Reviewing a nanobody against the Actinomycetes Fe-S cluster assembly protein HesB

The target was HesB, an Fe-S cluster assembly protein from Actinomycetes; the sequence used may be a single domain of it. The binder was a nanobody of 118 residues. Every structure described here, and every gain, loss or standstill, was a computational estimate and not a measurement. Residues are numbered sequentially along each chain as shown.

Target sequence: MLTLTDNASTVVKTITGQTETPVEGGLRISGTDLDAQNFAVAVAPAPETTDAVVEQDGARVFLDVAASVALGDKVLDAQVDESGTVSFGLAAQG

Starting nanobody: QVQLQESGGGLVQAGGSLRLSCAASGTTSGIYQTGWYRQAPGKEREFVATISRGGSTYYADSVKGRFTISRDNAKNTVYLQMNSLKPEDTAVYYCAVLTSGPRAEIYWGQGTQVTVSS

This is the structural model for those sequences.
Amino acid sequence: MLTLTDNASTVVKTITGQTETPVEGGLRISGTDLDAQNFAVAVAPAPETTDAVVEQDGARVFLDVAASVALGDKVLDAQVDESGTVSFGLAAQG
Amino acid sequence: QVQLQESGGGLVQAGGSLRLSCAASGTTSGIYQTGWYRQAPGKEREFVATISRGGSTYYADSVKGRFTISRDNAKNTVYLQMNSLKPEDTAVYYCAVLTSGPRAEIYWGQGTQVTVSS
């Protein structure tokens, strides 16, 4: 099951509006090409029927099938640079 | 890298309208979703609306029916039409873009102030 660092959870809650009031939406991670080497993130109002749902510390993340397979044993991290740009990263669980 | 510039903010009476613009420049081909957020004094940044590359839109319940997000691909510009404005809409409005790739990124604009007087 995908897990989130504290930084990633904070970013997800901020961009999906989950910091003040619980909402149904979340951050959707999807595979963007056939070989699943590229991923997109998007704010989504609800998971798709086949999405895996991860909920951690109030952050909701939806994974399409490709992302669910590729990221199921990973840790999602988010780094914020001095300009405010967020970069998502993946690491092995361990 | 993506640079974002918001414009169109200002002071308006309740019931009035404003249109915000978010012009994107730089490496814009990777943009997957563009959204509007707002932050009132003393509050957390709040989701307002998004438009995906495919044109799908999604709105926060508090603005649904009053705000419309749209895009002009030729100008690399996303708009937020805000109608029937209320004092509680007062905030700094930020645009953000979410990218795709081996590492997905979020870029933010500098913000534009919207003030709605009663």

The target site was built mainly from two strand segments, F39 to A44 and G84 to L90, with V11 and T14 to T16 of a helix beside them. Much of this surface was greasy (I15, F39, V41, V43, V86, F88), with small alanines at 40, 42 and 44 and a few polar residues such as N38, T85 and S87. The starting nanobody met it mostly through CDR3. Binder residues G101, A104 and I106 formed backbone-to-backbone hydrogen bonds with target F39, F88 and V86, while L98 and I106 offered nonpolar side chains. Y32 and Q33 in CDR1 and Y58 in CDR2 covered the stretch from A40 to P45. This design was the first reference.

The first variant carried I to V at position 106, in CDR3. Its predicted affinity was much lower, and the reference stayed as it was. The binder's I106 had rested against target I15, V86 and F88 and shared a backbone hydrogen bond with V86. With V106 the model no longer settled on a clear placement, so there were no new contacts to compare. Valine is slightly smaller and would be expected to fill a greasy pocket less well, but that alone hardly accounts for so large a drop.

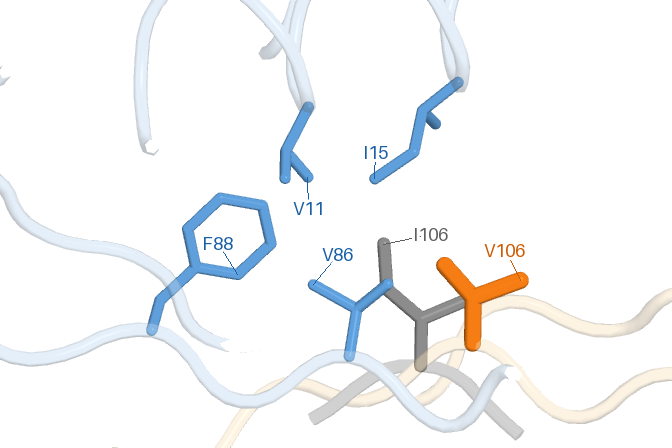
I106V on the binder, with the old side chain in gray, the new one in orange and target residues V11, I15, V86 and F88 in blue. In every panel, a dashed line is a polar contact in that particular model; the discussion ignores those that don't recur across predictions.

The next variant had Y to N at position 32, in CDR1. It outperformed the reference in silico and replaced it. The binder's Y32 had lain against target A40 and A42; N32 kept the contact with A40, gave up A42, and used its side chain to hydrogen-bond the backbone of V41. A small polar side chain probably suited this spot because it could reach the exposed strand backbone, which the tyrosine had not done.

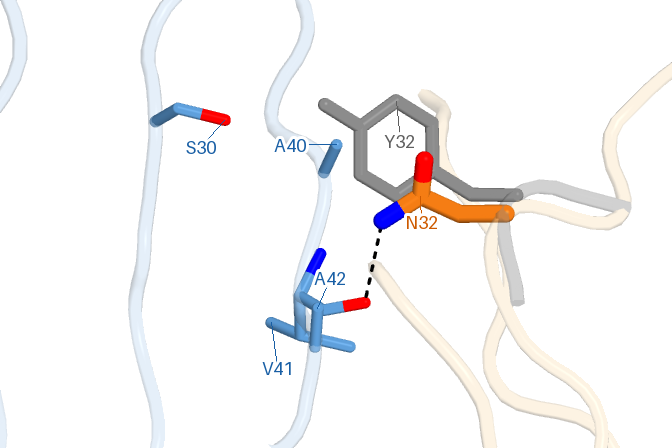
Y32N on the binder, near target residues S30, A40, V41 and A42.

Four CDR3 mutations were then made together: S to I at position 100, G to E at 101, R to Y at 103 and E to I at 105. The variant was predicted to bind far worse, and the reference was kept. In the reference, S100 touched target A40, G101 shared a backbone hydrogen bond with F39, and R103 and E105 both met S87, R103 through a hydrogen bond. No clear placement remained after the change. Swapping two charged side chains for less polar ones may have cost the contacts at S87, but nothing here separates the four mutations.

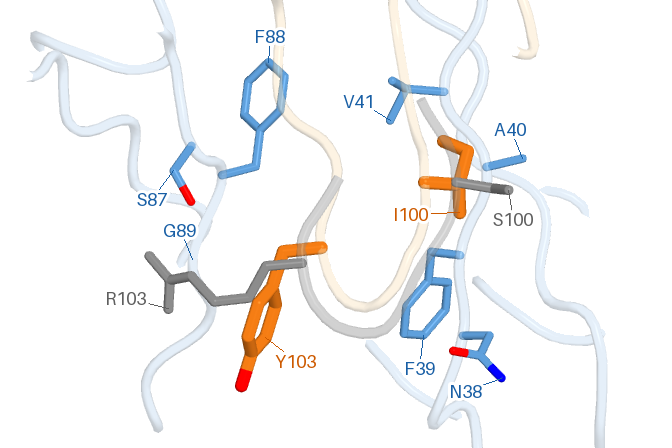
S100I and R103Y laid onto the earlier pose, with target residues N38, F39, A40, V41, S87, F88 and G89.

L to A at position 98, in CDR3, was predicted to be strongly harmful and was not kept. The binder's L98 had nestled among target I15, V41 and A42, whereas A98 reached only V41. Some contacts appeared elsewhere: F47 met V43, A104 met F39, and W108 hydrogen-bonded the backbone of G84. They did not make up for the loss, probably because alanine is too small to cover this nonpolar patch.

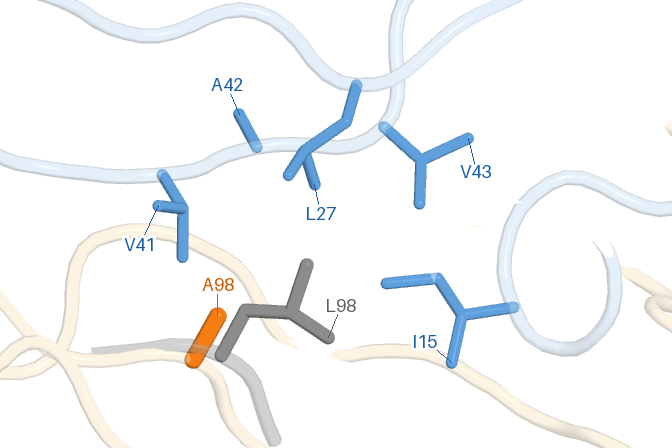
L98A on the binder, with target residues I15, L27, V41, A42 and V43.

R to W at position 103, also in CDR3, diminished predicted binding by a wide margin, so the reference kept its arginine. R103 had hydrogen-bonded target S87; W103 lay against G89 instead. The likely cost was a polar partner for the serine, exchanged for a bulky aromatic ring resting on a glycine.

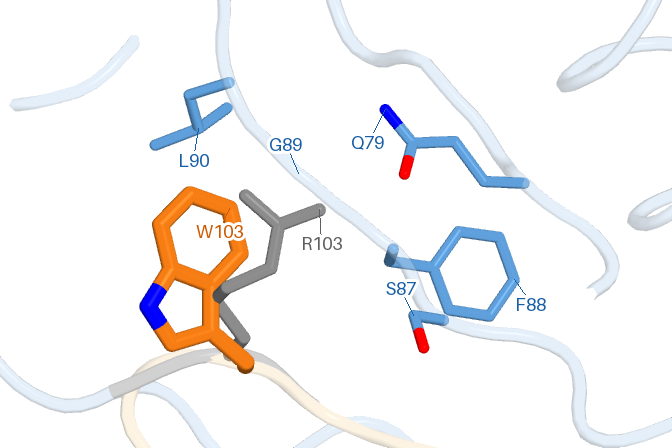
R103W on the binder, with target residues Q79, S87, F88, G89 and L90.

At position 58, in CDR2, Y to M was far worse in the predictions, and Y58 stayed. The tyrosine had covered target V43, A44 and P45. The methionine still touched V43 and P45 but lost A44, the whole binder shifted in its placement, and framework W108 came away from I15. A flexible chain may hold this corner less firmly than an aromatic ring does.

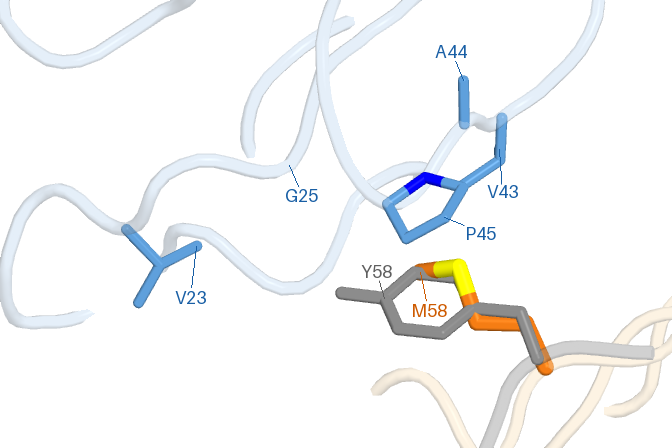
Y58M on the binder, with target residues V23, G25, V43, A44 and P45.

Position 98 was tested again with L to Y. This variant underperformed the reference in silico, though less severely than the alanine had, and it was set aside. Y98 kept its contacts with target I15 and V41 and exchanged A42 for V43. The number of contacts hardly changed, so they do not explain the result by themselves; a large ring with a polar end may simply fit this greasy patch less well than leucine.

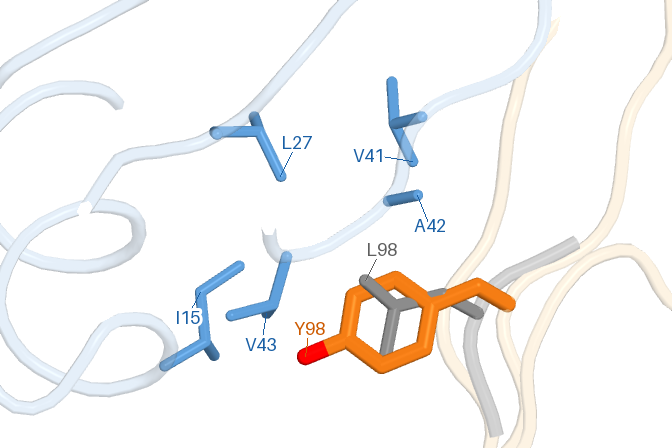
L98Y on the binder, with target residues I15, L27, V41, A42 and V43.

Another CDR3 set combined L to S at position 98, S to T at 100, G to F at 101 and Y to F at 107. Predicted affinity was far lower and the reference did not change. Before the change, L98 covered I15, V41 and A42 of the target, S100 touched A40, G101 paired its backbone with F39, and Y107 lay on T85. Afterward no dependable placement was found. A polar serine in the greasy spot at 98 is a plausible contributor, but the share of each mutation is unknown.

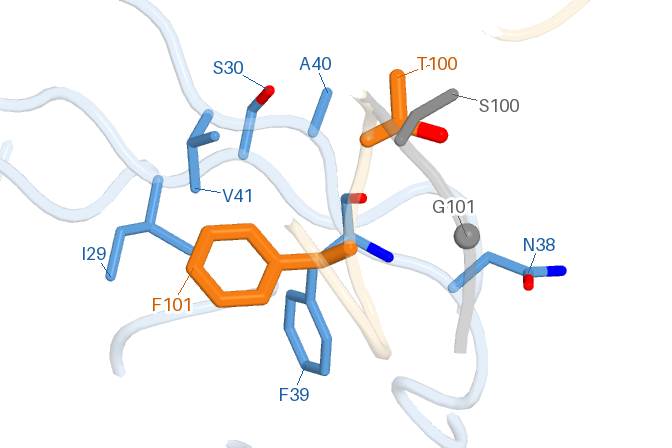
S100T and G101F laid onto the earlier pose, with target residues I29, S30, N38, F39, A40 and V41.

A to F at position 104, in CDR3, was predicted to bind worse, and A104 remained. This was a puzzling case. The alanine had touched only target V41 while sharing a backbone hydrogen bond with F88. F104 kept that bond and spread over F39, V41, L76, F88 and L90; E44 also gained a hydrogen bond to T19, and E105 a contact with V86. More contact did not mean a better prediction, and the contacts give no reason why.

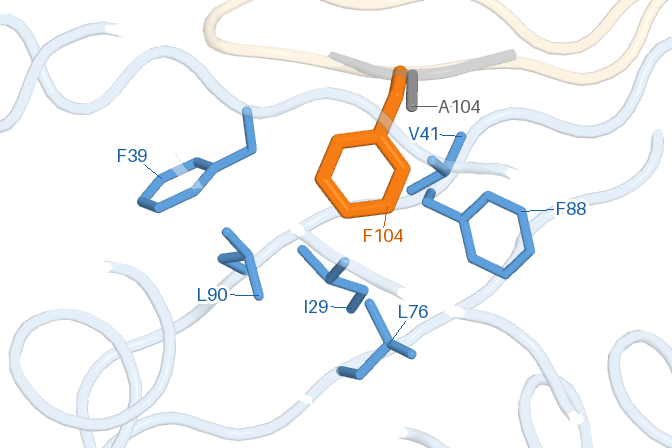
A104F on the binder, with target residues I29, F39, V41, L76, F88 and L90.

Y to K at position 58 was predicted to be severely harmful, and the tyrosine stayed in the reference. Y58 had been resting on target V43, A44 and P45; with K58 the binder had no clear placement at all. A charged side chain is a poor match for a nonpolar surface like this one, which fits the outcome, as does the loss of the aromatic ring.

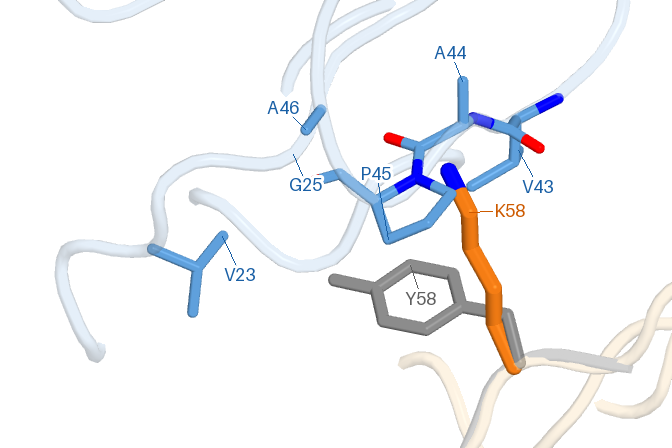
Y58K laid onto the earlier pose, with target residues V23, G25, V43, A44, P45 and A46.

The next variant joined Q to P at position 33 in CDR1 with T to V at 99, R to L at 103 and A to L at 104 in CDR3. It fared far worse in silico and was dropped. The binder's Q33 had touched target A42 and V43 and used its side chain to hydrogen-bond the backbone of V43; T99 had only light contact with the strand from F39 to V41; R103 had bonded to S87; and A104 had paired with F88. The placement was lost. Proline and leucine cannot make the side-chain hydrogen bonds of Q33 and R103, a likely part of the cost, though no single mutation can be blamed.

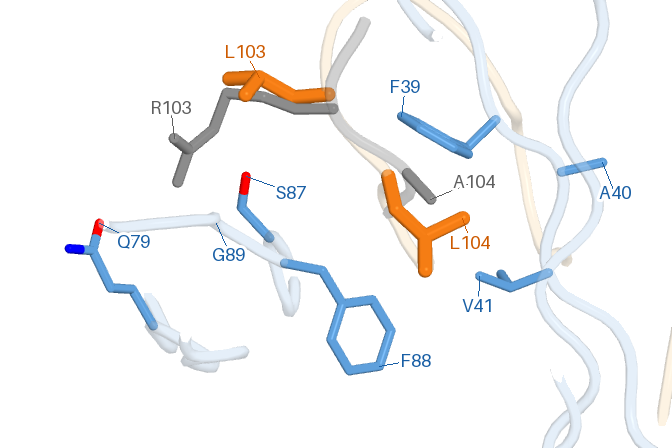
R103L and A104L laid onto the earlier pose, with target residues F39, A40, V41, Q79, S87, F88 and G89.

Y to H at position 107, near the end of CDR3, was predicted to be harmless: predicted affinity was about level, and the reference kept Y107. Both side chains lay against target T85. E105 gained a contact with T85 while W108 lost its contact with I15. Tyrosine and histidine are both aromatic rings with some polar character, which may be why the exchange mattered so little.

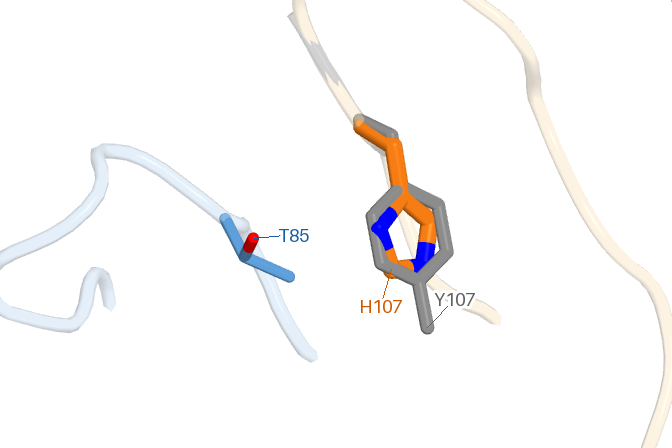
Y107H on the binder, with target residue T85.

S to W at position 100, in CDR3, lowered predicted affinity drastically, and S100 was retained. The serine had sat against target A40, a small residue in the strand. With W100 the model gave no clear placement. The likeliest reason is size, since a large ring had to fit where a very small side chain had been.

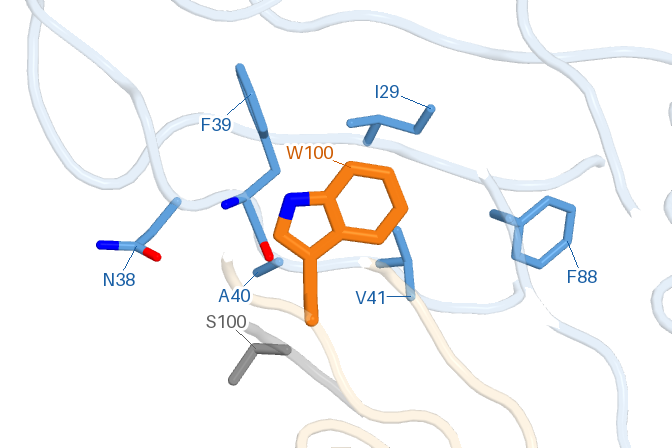
S100W on the binder, with target residues I29, N38, F39, A40, V41 and F88.

A to P at position 104 was predicted to boost binding, and P104 entered the reference. The backbone hydrogen bond with target F88 survived, and the side chain now touched F39 and F88 as well as V41. T99 also gained a backbone-to-backbone hydrogen bond with V41. A compact nonpolar side chain seems to have suited this greasy spot, although the phenylalanine result warns against crediting the extra contact alone.

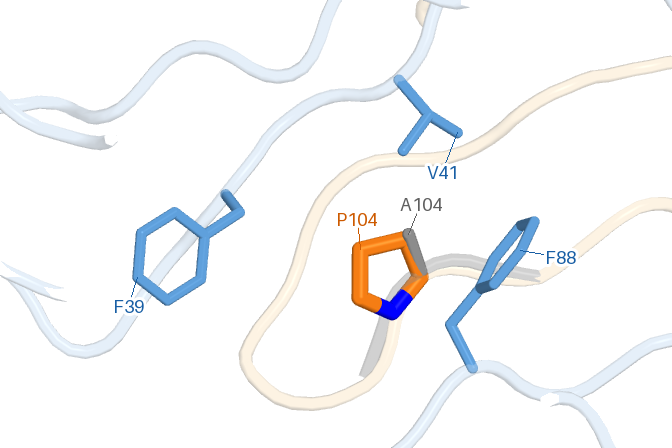
A104P on the binder, with target residues F39, V41 and F88.

Four more CDR3 mutations were combined: L to I at position 98, G to H at 101, P to G at 102 and E to I at 105. The variant underperformed the new reference by a wide margin and was not adopted. L98 had covered target I15, V41 and A42, G101 had paired with F39, P102 had grazed Q37 and N38, and E105 had lain against S87. None of this could be traced afterward, because the placement was lost. Isoleucine at 105 puts a nonpolar side chain beside a polar serine, one possible cost among several.

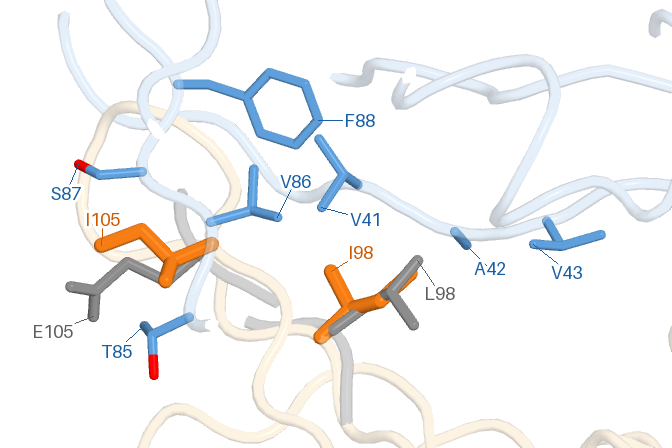
L98I and E105I laid onto the earlier pose, with target residues V41, A42, V43, T85, V86, S87 and F88.

With S to N at position 100, predicted affinity barely moved, and the reference kept its serine. N100 still touched target A40. Elsewhere, N32 lost its contact with A40 and T99 its backbone hydrogen bond with V41, yet neither loss showed in the outcome. Asparagine is polar and still fairly small, so it was probably easier to accommodate here than tryptophan.

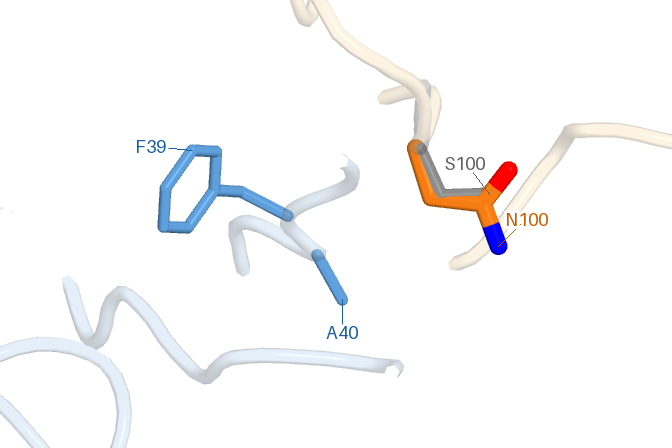
S100N on the binder, with target residues F39 and A40.

E to K at position 105 was another neutral mutation by prediction, and E105 stayed for the time being. The glutamate had lain against target S87; the lysine did the same and added a side-chain hydrogen bond to it. Reversing the charge made no visible difference, which suggests that this spot asks for a polar side chain more than for a particular charge.

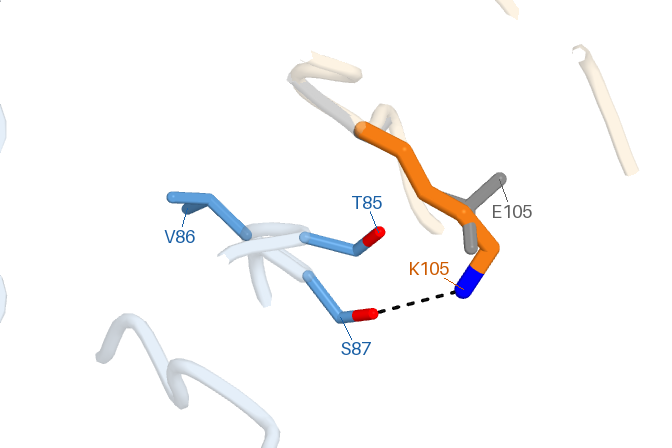
E105K on the binder, with target residues T85, V86 and S87.

The next variant brought together G to I at position 30 in CDR1, T to V at 50 in CDR2, and P to R at 102 and E to K at 105 in CDR3. It was predicted to bind better than the reference, and all four mutations were carried forward. Residue 30 had no steady target contact before or after, and V50 only grazed V43. At 102 the backbone, not the arginine side chain, now hydrogen-bonded target N38, and K105 again bonded to S87. L98 and W108 both lost their contact with I15. Since E105K had been neutral alone, the gain probably needed the other mutations, but which of them mattered was not resolved.

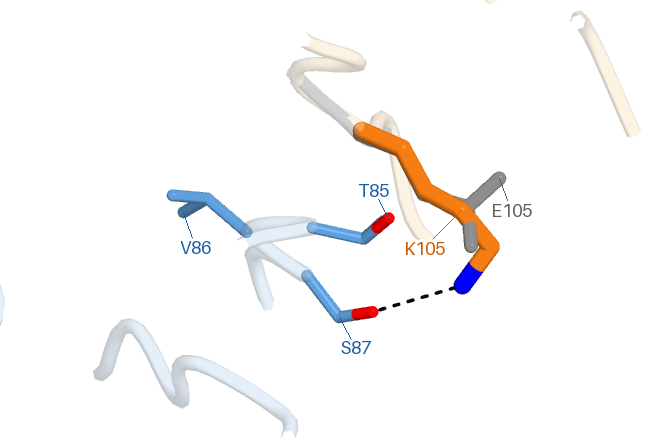
E105K within the four-mutation variant, with target residues T85, V86 and S87.

T to W at position 99, in CDR3, was predicted to diminish binding, and T99 was kept. The threonine had shared a backbone-to-backbone hydrogen bond with target V41. W99 lost it and only brushed against V41. The bulk of the tryptophan probably disturbed the close approach of the two backbones.

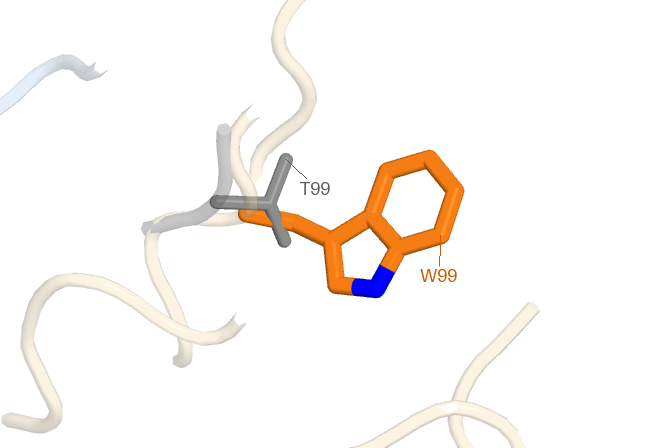
T99W on the binder, with no target residue close enough to be drawn.

The best design overall was therefore the variant with I30, V50, R102 and K105, which also carried N32 and P104 from earlier. Its predicted affinity was far higher than that of the starting nanobody, and its modelled placement was clear. Whether it truly binds is unknown.

Final nanobody: QVQLQESGGGLVQAGGSLRLSCAASGTTSIINQTGWYRQAPGKEREFVAVISRGGSTYYADSVKGRFTISRDNAKNTVYLQMNSLKPEDTAVYYCAVLTSGRRPKIYWGQGTQVTVSS

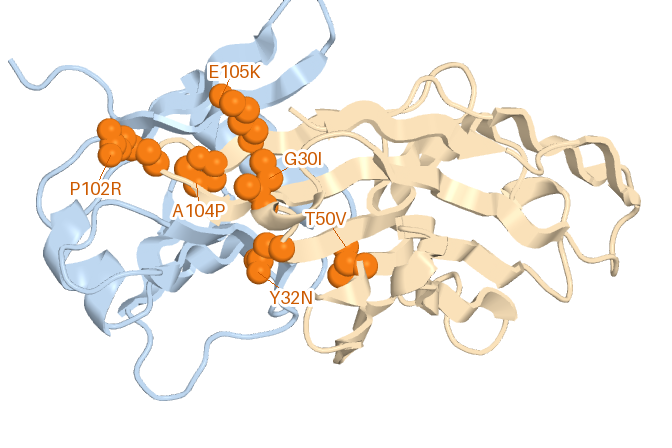
The whole final complex, with the target in pale blue, the binder in pale orange and the side chains that differ from the start shown as orange spheres.

Taken together, the predictions favored a binder that laid CDR3 along the target's two strands and kept its backbone hydrogen bonds with F39, V41, V86 and F88. Position 98 favored leucine over alanine or tyrosine against the greasy patch around V41 and A42, and position 106 favored isoleucine over valine beside I15, V86 and F88. Position 58 called for tyrosine on V43, A44 and P45, not methionine or lysine. At 104 the compact proline did best, while phenylalanine did worse despite touching more. Position 32 favored a small polar side chain able to reach the backbone of V41.

Around S87, polar side chains were the safer choice: arginine at 103 was favored over tryptophan, and glutamate and lysine at 105 were interchangeable when tested alone. Position 107 accepted tyrosine or histidine on T85. Position 100, against A40, tolerated serine or asparagine but not tryptophan, and bulk at 99 was also unfavorable. Q33 and G101 were changed only in groups that failed, so keeping them is a cautious choice and not a demonstrated need. The benefit of the changes at 30, 50 and 102 likewise rests on one combined variant, and testing them singly would show which are worth keeping.